The target is a helix-turn-helix protein from Paenibacillaceae.

Target sequence: MASYIRGKCLLQPVLNLIGMKQAELARRTGYSARMISHYATNTKLMSPEAMYSITSIIQMYMPNFRMEHLYEWEWEQ

Starting antibody Fv, with heavy (H:) and light (L:) chains each numbered sequentially: VH: QVQLVQSGAEVKKPGASVKVSCKAFGYTFTNDALHWVRQAPGQGLEWVGWINPYSGETNYAQKFQGRVTMTRDTSISTAYMELSRLRSDDTAVYYCARMPMGEFGEAIWGQGTMVTVSS VL: DIQMTQSPSSVSASVGDRVTIACRASESISNELNWYQQRPGKAPQLLIYAADKLESGVPSRFSGSGSGTDFTLTINSLQPEDFATYYCQQSYDNPYTFGGGTKLEIK

Co-folded model of the target and the binder:
């Protein structure tokens, strides 16, 4: 069965674009510095809740940003 | 001026619930996670959890999972912490706080709310 | 959970003394270590964040050092108003844990 899966995480490029450091995102969302780093390096996938919370912050700077824009999506199989 | 102002002292019986409020002044309430920390009389500080006031997402220390609920009302810049099934060892001062993270200091602590649980 | 071990649990010192308080994390927390002062009956107040950065309005006799697992708060030339309890706290990972505290008593 083929499906779309999350590929490269785009969190760090997006943070760079809006001029936000990972520590600021951590402070605003409550997620730890460790966890934000793990998301940014794609060491850990964001939960739906994390994607929502992080998207909510990014939308203050990019109103049309959508939750799915946190990742590249790849067609597998 | 930036400050966090909490509701007044509460006296409760075991088995009851308490809801403490924390109103933010002088900064945009939804910009920063708000933490809850407690301190039993003569004891150290214990982290309870945080709420993201923008999204409403919460994270609780395992000890409080299932007994604590953190909420907020963004229209009045106020966060709430409700602790249920109270026991005598829940007697403590409860603080709300904006806490430092990385290179972002500027912590703000509420004045604290004493919650006393006695029969 | 990252455990924070603070030592000593109490210290008695005289005005003008140099006091050093240690804090050890059970695993590396990089520089995500904060120090608070708490006077009796008051909320904690931030002294040091990011291990060594002085919070605005905090006297320069306070300093922090360390990284990884071992951290130190130093008070140079102790003053009467420094009578308080001091807590370290890590902001590296949930749950954000505190040290057990160090009570500083002025002789």
């Amino acid at each position: 069965m083929a499906s779309y899966i999350r590929g490269k995480c785009l969190l760090q490029p997006v943070l760079n674009l809006i001029g936000m450091k990972q520590a600021e995102l951590a402070r605003r969302t409550g997620y730890s510095a460790r966890m934000i780093s793990h998301y940014a390096t794609n060491t850990k996938l964001m939960s739906p809740e994390a994607m929502y919370s992080i998207t909510s912050i990014i939308q203050m700077y990019m109103p049309n940003f959508r939750m799915e824009h946190l990742y590249e999506w790849e067609w597998e199989q | 001026q930036v400050q966090l102002v909490q509701s007044g002292a509460e006296v409760k019986k075991p088995g009851a619930s308490v809801k403490v409020s924390c109103k933010a002044f002088g900064y945009t309430f939804t910009n920063d996670a708000l933490h809850w920390v407690r301190q039993a009389p003569g004891q150290g500080l214990e982290w309870v959890g945080w709420i993201n006031p923008y999204s409403g997402e919460t994270n609780y220390a395992q000890k409080f999972q299932g007994r604590v609920t953190m909420t907020r009302d963004t229209s009045i810049s106020t966060a709430y912490m409700e602790l249920s099934r109270l026991r005598s060892d829940d007697t403590a001062v409860y603080y709300c706080a904006r806490m430092p993270m990385g290179e972002f200091g500027e912590a703000i602590w509420g004045q604290g709310t004493m919650v006393t649980v006695s029969s | 959970d990252i455990q924070m071990t603070q030592s000593p649990s109490s210290v008695s010192a005289s005005v003008g003394d140099r006091v050093t308080i240690a804090c050890r994390a059970s695993e590396s927390i990089s520089n995500e270590l904060n120090w608070y002062q708490q006077r009796p009956g008051k909320a904690p107040q931030l002294l040091i964040y990011a291990a060594d950065k002085l919070e605005s309005g905090v006297p320069s006799r306070f300093s922090g050092s360390g990284s990884g697992t071992d951290f130190t708060l130093t008070i140079n030339s102790l003053q009467p108003e420094d009578f308080a309890t001091y807590y370290c706290q890590q902001s590296y990972d949930n749950p954000y844990t505190f040290g057990g505290g160090t009570k500083l008593e002025i002789k």

All structures and binding outcomes here are predictions from modeled complexes, and none has been measured.

Round 1 makes two mutations in CDR-L3, L:Ser91Arg and L:Asp93Tyr. L:Ser91 only grazes the target's Ala33 (target residues carry no prefix), while L:Asp93 hydrogen-bonds to Ser32 and forms a salt bridge with Arg34. The pair greatly weakens predicted binding, so the starting design stays the parent, the best design so far. The variant has no reliable placement on the target. Removing an acid and adding a base near Arg34 is plausibly unfavorable, though the added bulk could also matter.

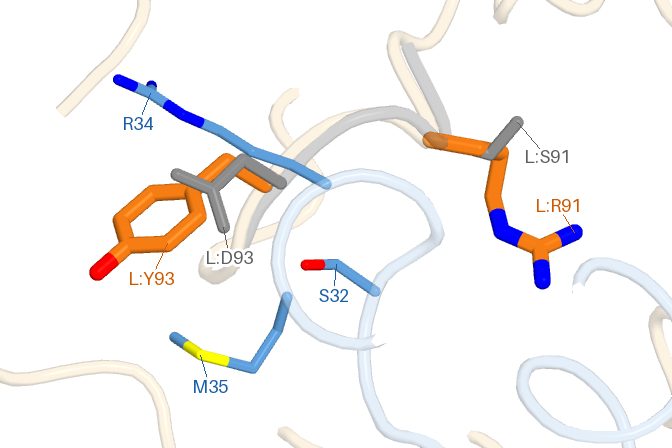
L:Asp93Tyr and L:Ser91Arg laid onto the parent's pose near Ser32, Arg34 and Met35, with old side chains gray, new ones orange and target residues blue. Here and below, any dashes link polar atoms that lie close in one sampled model; some don't hold up in repeat predictions, and the text doesn't count them.

Round 2 tries H:Glu57Lys in CDR-H2, where the glutamate rests against Tyr31 and hydrogen-bonds to both Tyr31 and Ser53. If the binder takes on this mutation, its engagement with the target will likely be severely impaired. No trustworthy complex emerges. A carboxylate can accept hydrogen bonds from the two hydroxyls, a role that lysine presumably cannot fill.

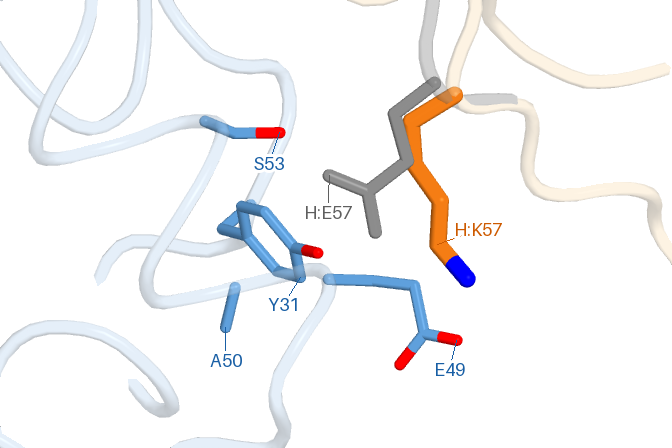
H:Glu57Lys with the target's Tyr31, Glu49, Ala50 and Ser53.

In round 3 the binder is altered by H:Gly105Pro in CDR-H3 and L:Asn94Asp in CDR-L3. The glycine has no lasting target contact, and the asparagine brushes Gly30 and Ser32. The predicted grip is kept about as it was, and neither mutation is carried forward. Both new residues remain peripheral, which may explain the tolerance. Elsewhere, the H:Asn31 backbone bonds to Arg28 and H:Phe104 reaches Lys21, while H:Met101 leaves Ala26.

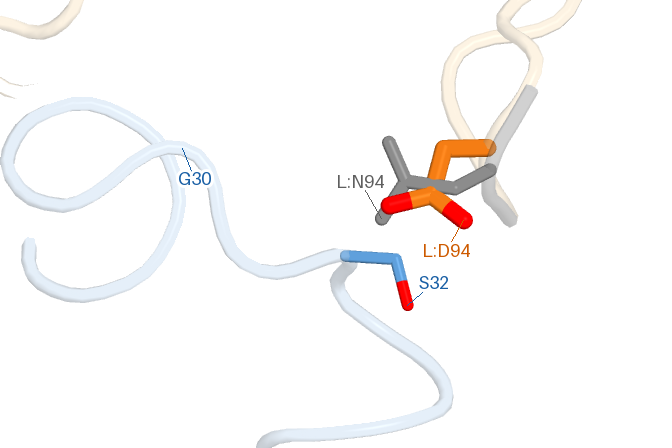
L:Asn94Asp beside the target's Gly30 and Ser32.

Round 4 brings H:Glu57Leu, again replacing the partner of Tyr31 and Ser53. Its predicted consequence for complex formation is a loss. Leucine leans on Glu49 but makes neither hydrogen bond, and L:Tyr96 loses its bonds to the target backbone. Since both lysine and leucine fall short, this position seems to need a hydrogen-bond acceptor.

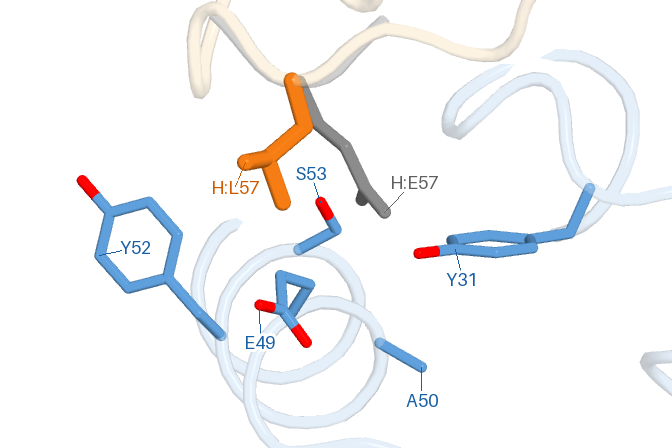
H:Glu57Leu among the target's Tyr31, Glu49, Ala50, Tyr52 and Ser53.

Round 5 combines H:Trp50Gln in CDR-H2 with L:Tyr96Leu in CDR-L3. The tryptophan covers Gly30 and Tyr31 and bonds to the Gly30 backbone. The tyrosine lies against Ser32 and bonds to the backbones of Gly30 and Ser32. Modeling the pair suggests poorer binding. Glutamine keeps only a contact with Gly30, and leucine has no stable contact, although L:Asn94 picks up a bond to Gly30. This target loop probably favors broad aromatic cover, but the two mutations cannot be judged separately.

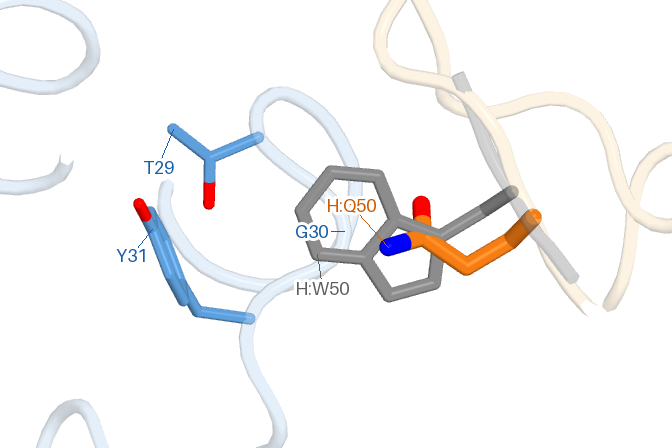
H:Trp50Gln next to the target's Thr29, Gly30 and Tyr31.

Round 6 pairs H:Asn31Arg in CDR-H1 with L:Tyr92Glu in CDR-L3. The asparagine skims Arg28 and Met60, while the tyrosine lies along Arg34 and uses its backbone to bond to Ser32 and Arg34. The pair improves predicted binding, and this design becomes the parent. L:Glu92 keeps the Arg34 contacts and adds a salt bridge, and H:Arg31 settles against Met60. The backbones of L:Ser28 and H:Gly105 also gain bonds to Arg34 and Arg27, respectively. Another acid beside Arg34 is an attractive explanation, though this round does not isolate it.

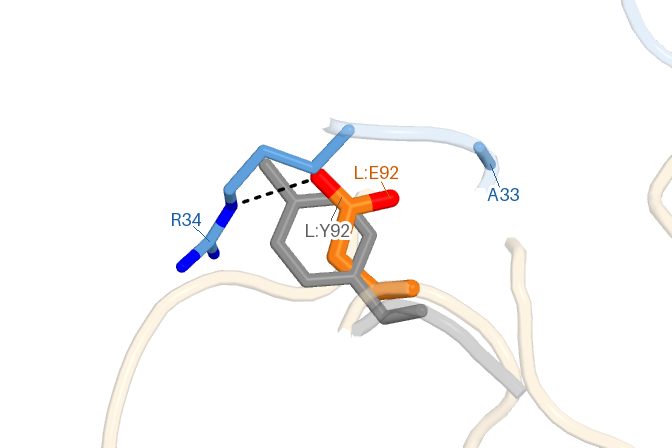
L:Tyr92Glu with the target's Ala33 and Arg34.

Round 7 makes H:Tyr54Asn in CDR-H2, where the ring sits against Ser56 on a target helix. With this mutation, engagement will likely be enhanced, and the variant becomes the parent. Asparagine makes only glancing contact with Ser56, Ile57 and Met60, but neighboring H:Ser55 now presses against Ser53. A smaller side chain may let the loop seat more closely on the helix.

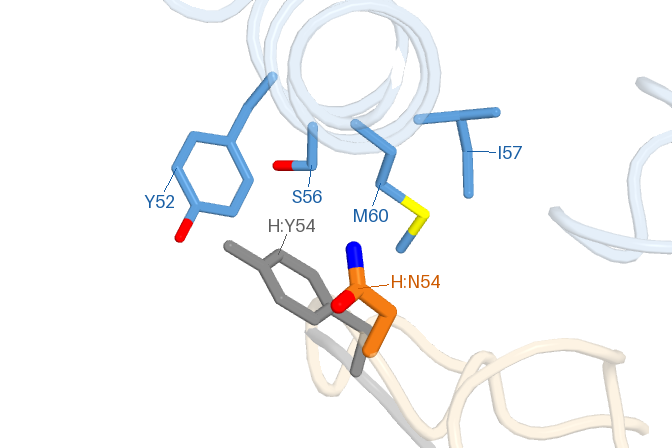
H:Tyr54Asn facing the target's Tyr52, Ser56, Ile57 and Met60.

Round 8 alters the binder by H:Ala33Gly in CDR-H1 and H:Trp50Met. The alanine's backbone bonds to those of Arg27 and Arg28, and the tryptophan holds Gly30 and Tyr31. The modeled grip is thereby loosened a great deal. Glycine retains the backbone bonds, whereas methionine touches Gly30 but loses the hydrogen bond and the Tyr31 contact. This echoes round 5 and points toward the missing indole, though glycine's flexibility may add to the cost.

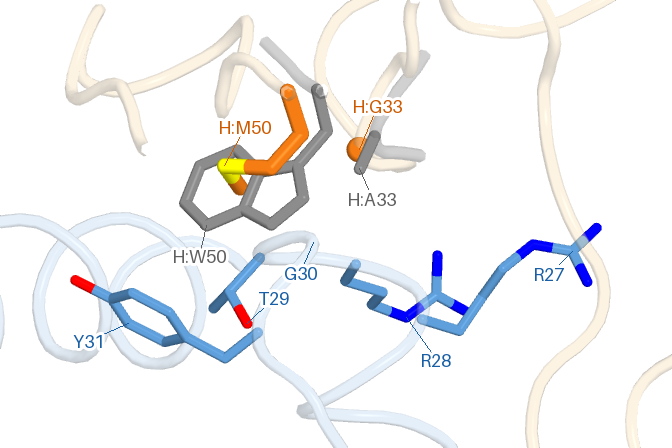
H:Ala33Gly and H:Trp50Met along the target's Arg27 through Tyr31.

Round 9 tests L:Asn94Gly, at a residue just within reach of Gly30 and Ser32. The computed result for complex formation is a loss. Glycine still grazes Ser32, L:Tyr96 regains a bond to the Ser32 backbone, and H:Met101 leaves the target's Ala33. These small shifts do not clearly explain the outcome. Perhaps glycine makes CDR-L3 too mobile, a cost that aspartate would not have carried in round 3.

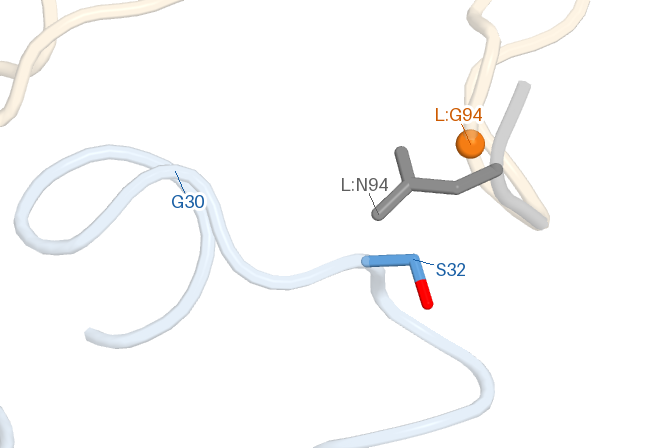
L:Asn94Gly near the target's Gly30 and Ser32.

Round 10 introduces H:Arg31Gly and L:Glu92Ile. In the current parent, H:Arg31 lies against the similarly charged Arg28, and L:Glu92 holds Arg34 through both backbone and side chain. The calculation suggests poorer binding. Glycine's backbone bonds to Arg28, and isoleucine's to Ser32. Isoleucine still touches Arg34 but loses the salt bridge and backbone bond to it, and CDR-H3 gives up backbone bonds to Arg27. The losses at Arg34 and Arg27 probably outweigh any relief of repulsion at Arg28.

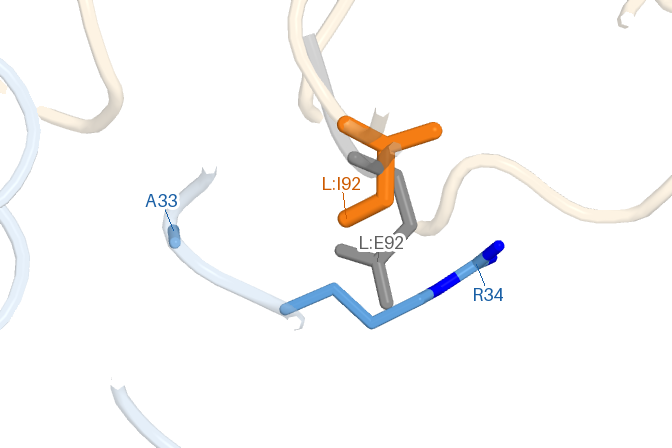
L:Glu92Ile beside the target's Ala33 and Arg34.

Round 11 makes L:Glu27Tyr in CDR-L1 together with L:Asn94Tyr. The glutamate forms a salt bridge with Arg34, and the asparagine lightly meets Gly30 and Ser32. These mutations sharply weaken predicted binding. The variant's placement is too uncertain to read contacts from it. Lost charge pairing at Arg34, crowding of the target loop, or both could be responsible.

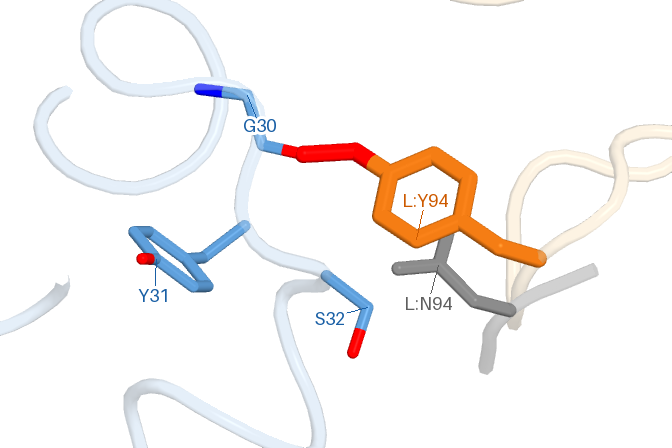
L:Asn94Tyr with the target's Gly30, Tyr31 and Ser32.

Round 12 couples H:Met99Tyr in CDR-H3 with L:Glu92Thr. The methionine scarcely reaches Arg27, while the glutamate is paired with Arg34. If the binder takes on both, engagement is expected to be badly impaired. Threonine keeps the backbone bond and packing at Arg34 but cannot form the salt bridge. Tyrosine finds no regular partner, and nearby H:Met101 slips off Ala23 and Ala26. A disturbed CDR-H3 may thus compound the missing charge.

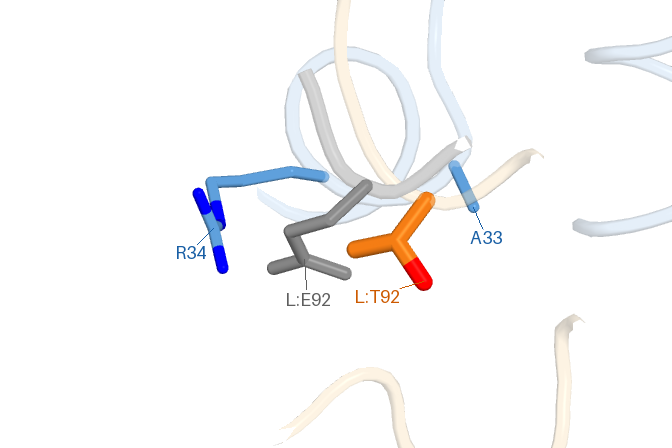
L:Glu92Thr next to the target's Ala33 and Arg34.

In round 13 the binder is changed by H:Glu106Asn in CDR-H3 and L:Glu92Phe. The first glutamate bonds to Arg27 through its backbone, and the second bridges to Arg34. The predicted grip becomes much looser. Asparagine falls out of contact, and CDR-H3 also loses the H:Gly105 bond to Arg27 and the H:Glu103 salt bridge with Lys21. Phenylalanine lies against Arg34 and makes backbone bonds to Ala33 and Arg34, but offers no charge. Isoleucine, threonine and phenylalanine together argue for an acid here, although each arrives with a second mutation.

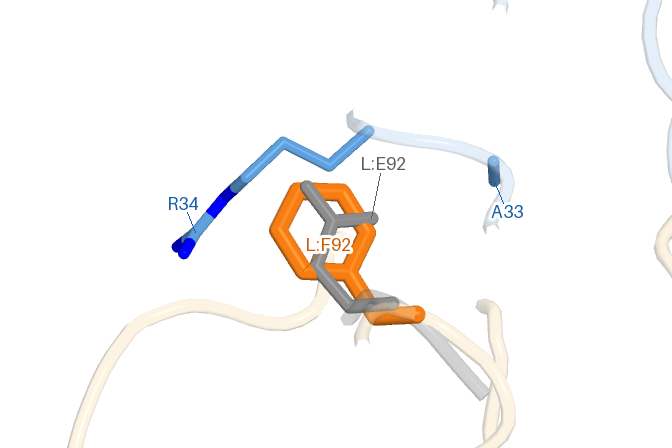
L:Glu92Phe by the target's Ala33 and Arg34.

Round 14 tries L:Ser91Asp, where the serine sits at the fringe of Ser32 and Ala33. The expected consequence for complex formation is a loss. Aspartate only brushes Ala33 and forms no salt bridge, while H:Glu57, H:Met101 and L:Tyr96 lose packing against Tyr31, Ala33 and Ser32, respectively. A charge without a partner may be costly to shield from water and may unsettle its neighbors.

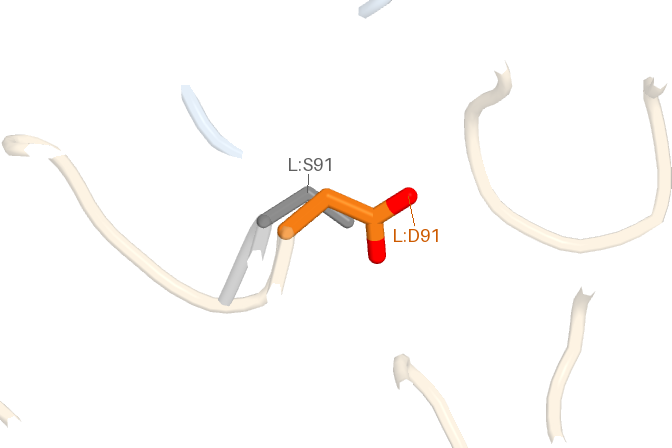
L:Ser91Asp, with no target residue near enough to be drawn.

Round 15 makes H:Pro100Leu and H:Gly102Ala in CDR-H3, where the proline skims Arg27 and the glycine skims Ala23. Modeling suggests essentially unchanged binding, and the parent is retained. Leucine lies against Arg27 and Arg28, and alanine has no persistent contact. Meanwhile, H:Asp32 trades its salt bridge from Arg27 to Arg28, and H:Ala33 loses its backbone bond with Arg27. The gains and losses appear to cancel.

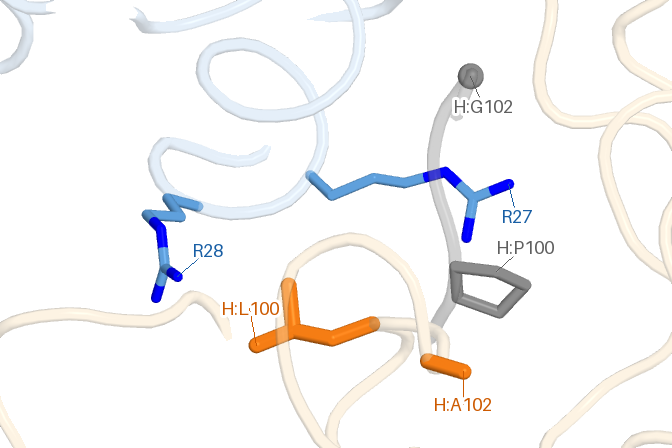
H:Pro100Leu and H:Gly102Ala near the target's Arg27 and Arg28, with the parent laid onto the new pose.

Round 16 tests H:Ala33Gln, at the residue whose backbone pairs with those of Arg27 and Arg28. The mutation greatly weakens predicted binding. No dependable bound arrangement is found. Backbone pairing brings the chains very close, so there is probably too little room for glutamine.

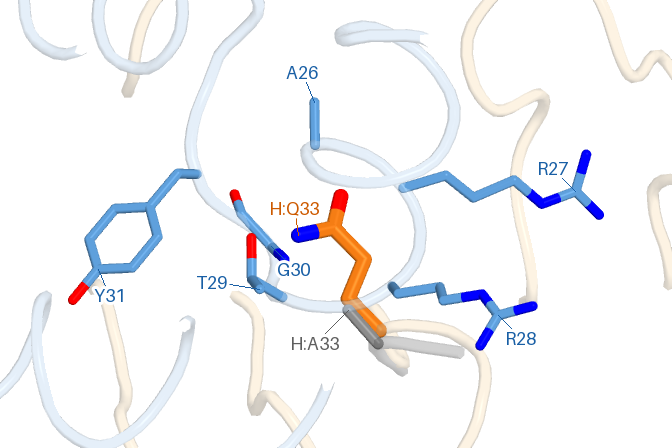
H:Ala33Gln laid onto the parent's pose beside the target's Ala26 through Tyr31.

Round 17 combines the reversion H:Arg31Asn with L:Tyr96Phe. The arginine lies against Arg28, and the tyrosine rests on Ser32 and bonds to the Gly30 backbone. With both mutations, engagement will likely be enhanced, and this design becomes the parent. Asparagine only grazes Arg28 and Met60, phenylalanine has no consistent target contact, and CDR-H3 loses bonds to Lys21 and Arg27, so added contacts cannot explain the gain. Relief of repulsion at Arg28 may help, as may removing a hydroxyl that is costly to bury, but neither mutation can be credited alone.

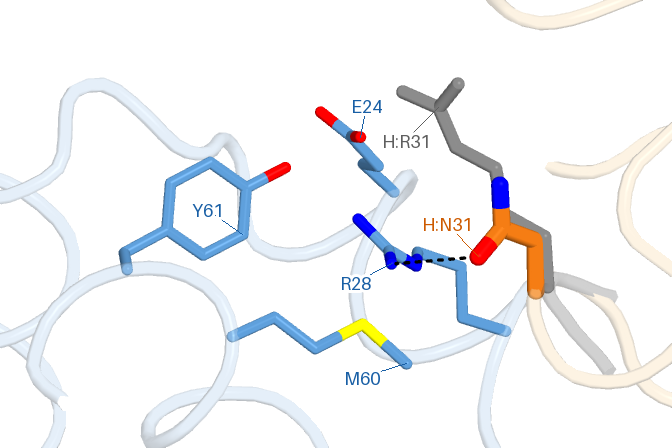
H:Arg31Asn among the target's Glu24, Arg28, Met60 and Tyr61.

Round 18 alters this new parent by L:Ser91Asp, with the serine still in faint contact with Ser32 and Ala33. The computed grip is thereby loosened, and the serine stays. Aspartate again merely grazes Ala33. Seeing the same outcome in two backgrounds strengthens the inference that an unpaired charge is unwelcome here.

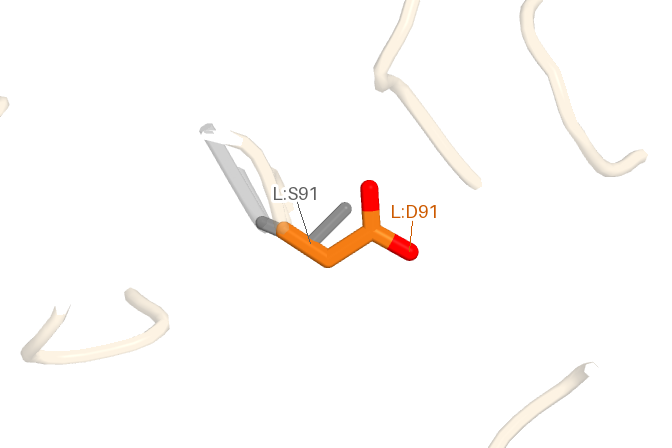
L:Ser91Asp, with no target residue within drawing range.

The best design overall comes from round 17. It differs from the start by H:Tyr54Asn, L:Tyr92Glu and L:Tyr96Phe, has a confidently modeled interface, and is predicted to bind far better.

Final sequence: VH: QVQLVQSGAEVKKPGASVKVSCKAFGYTFTNDALHWVRQAPGQGLEWVGWINPNSGETNYAQKFQGRVTMTRDTSISTAYMELSRLRSDDTAVYYCARMPMGEFGEAIWGQGTMVTVSS VL: DIQMTQSPSSVSASVGDRVTIACRASESISNELNWYQQRPGKAPQLLIYAADKLESGVPSRFSGSGSGTDFTLTINSLQPEDFATYYCQQSEDNPFTFGGGTKLEIK

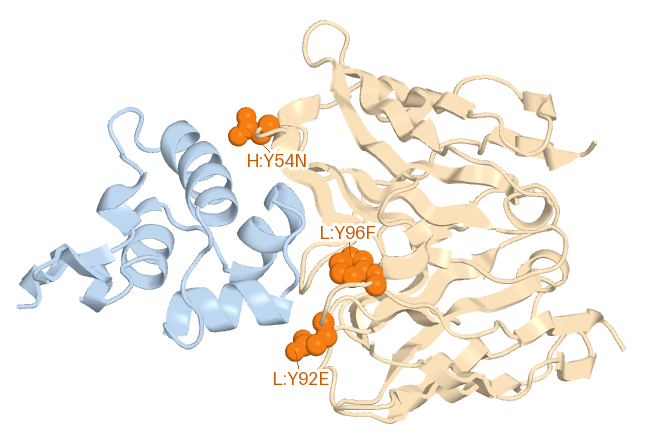
The whole final complex, with the target pale blue, the binder pale orange and the side chains that differ from the start as orange spheres.

The predictions favor a binder that meets this target's arginines with well-placed acids: L:Glu27, L:Glu92 and L:Asp93 around Arg34, and H:Asp32 at Arg27. They favor a small residue at H:Ala33 for backbone pairing with Arg27 and Arg28, a broad aromatic at H:Trp50 over Gly30 and Tyr31, and a hydrogen-bond acceptor at H:Glu57 for Tyr31 and Ser53. Compact polar residues at H:Asn54 and H:Ser55 suit the helix bearing Ser53, and the best design has phenylalanine at L:96. The hydrophobic H:Met101 and H:Phe104 cover the helix around Ala23, although they, like H:Asp32 and H:Ser55, are never varied.

The predictions disfavor bulk at H:33, lysine or leucine at H:57, charge at L:91 and glycine at L:94. On the less direct evidence of paired mutations, they also argue against stripping acids from around Arg34, shrinking H:Trp50, or placing a positive charge at H:31 beside Arg28.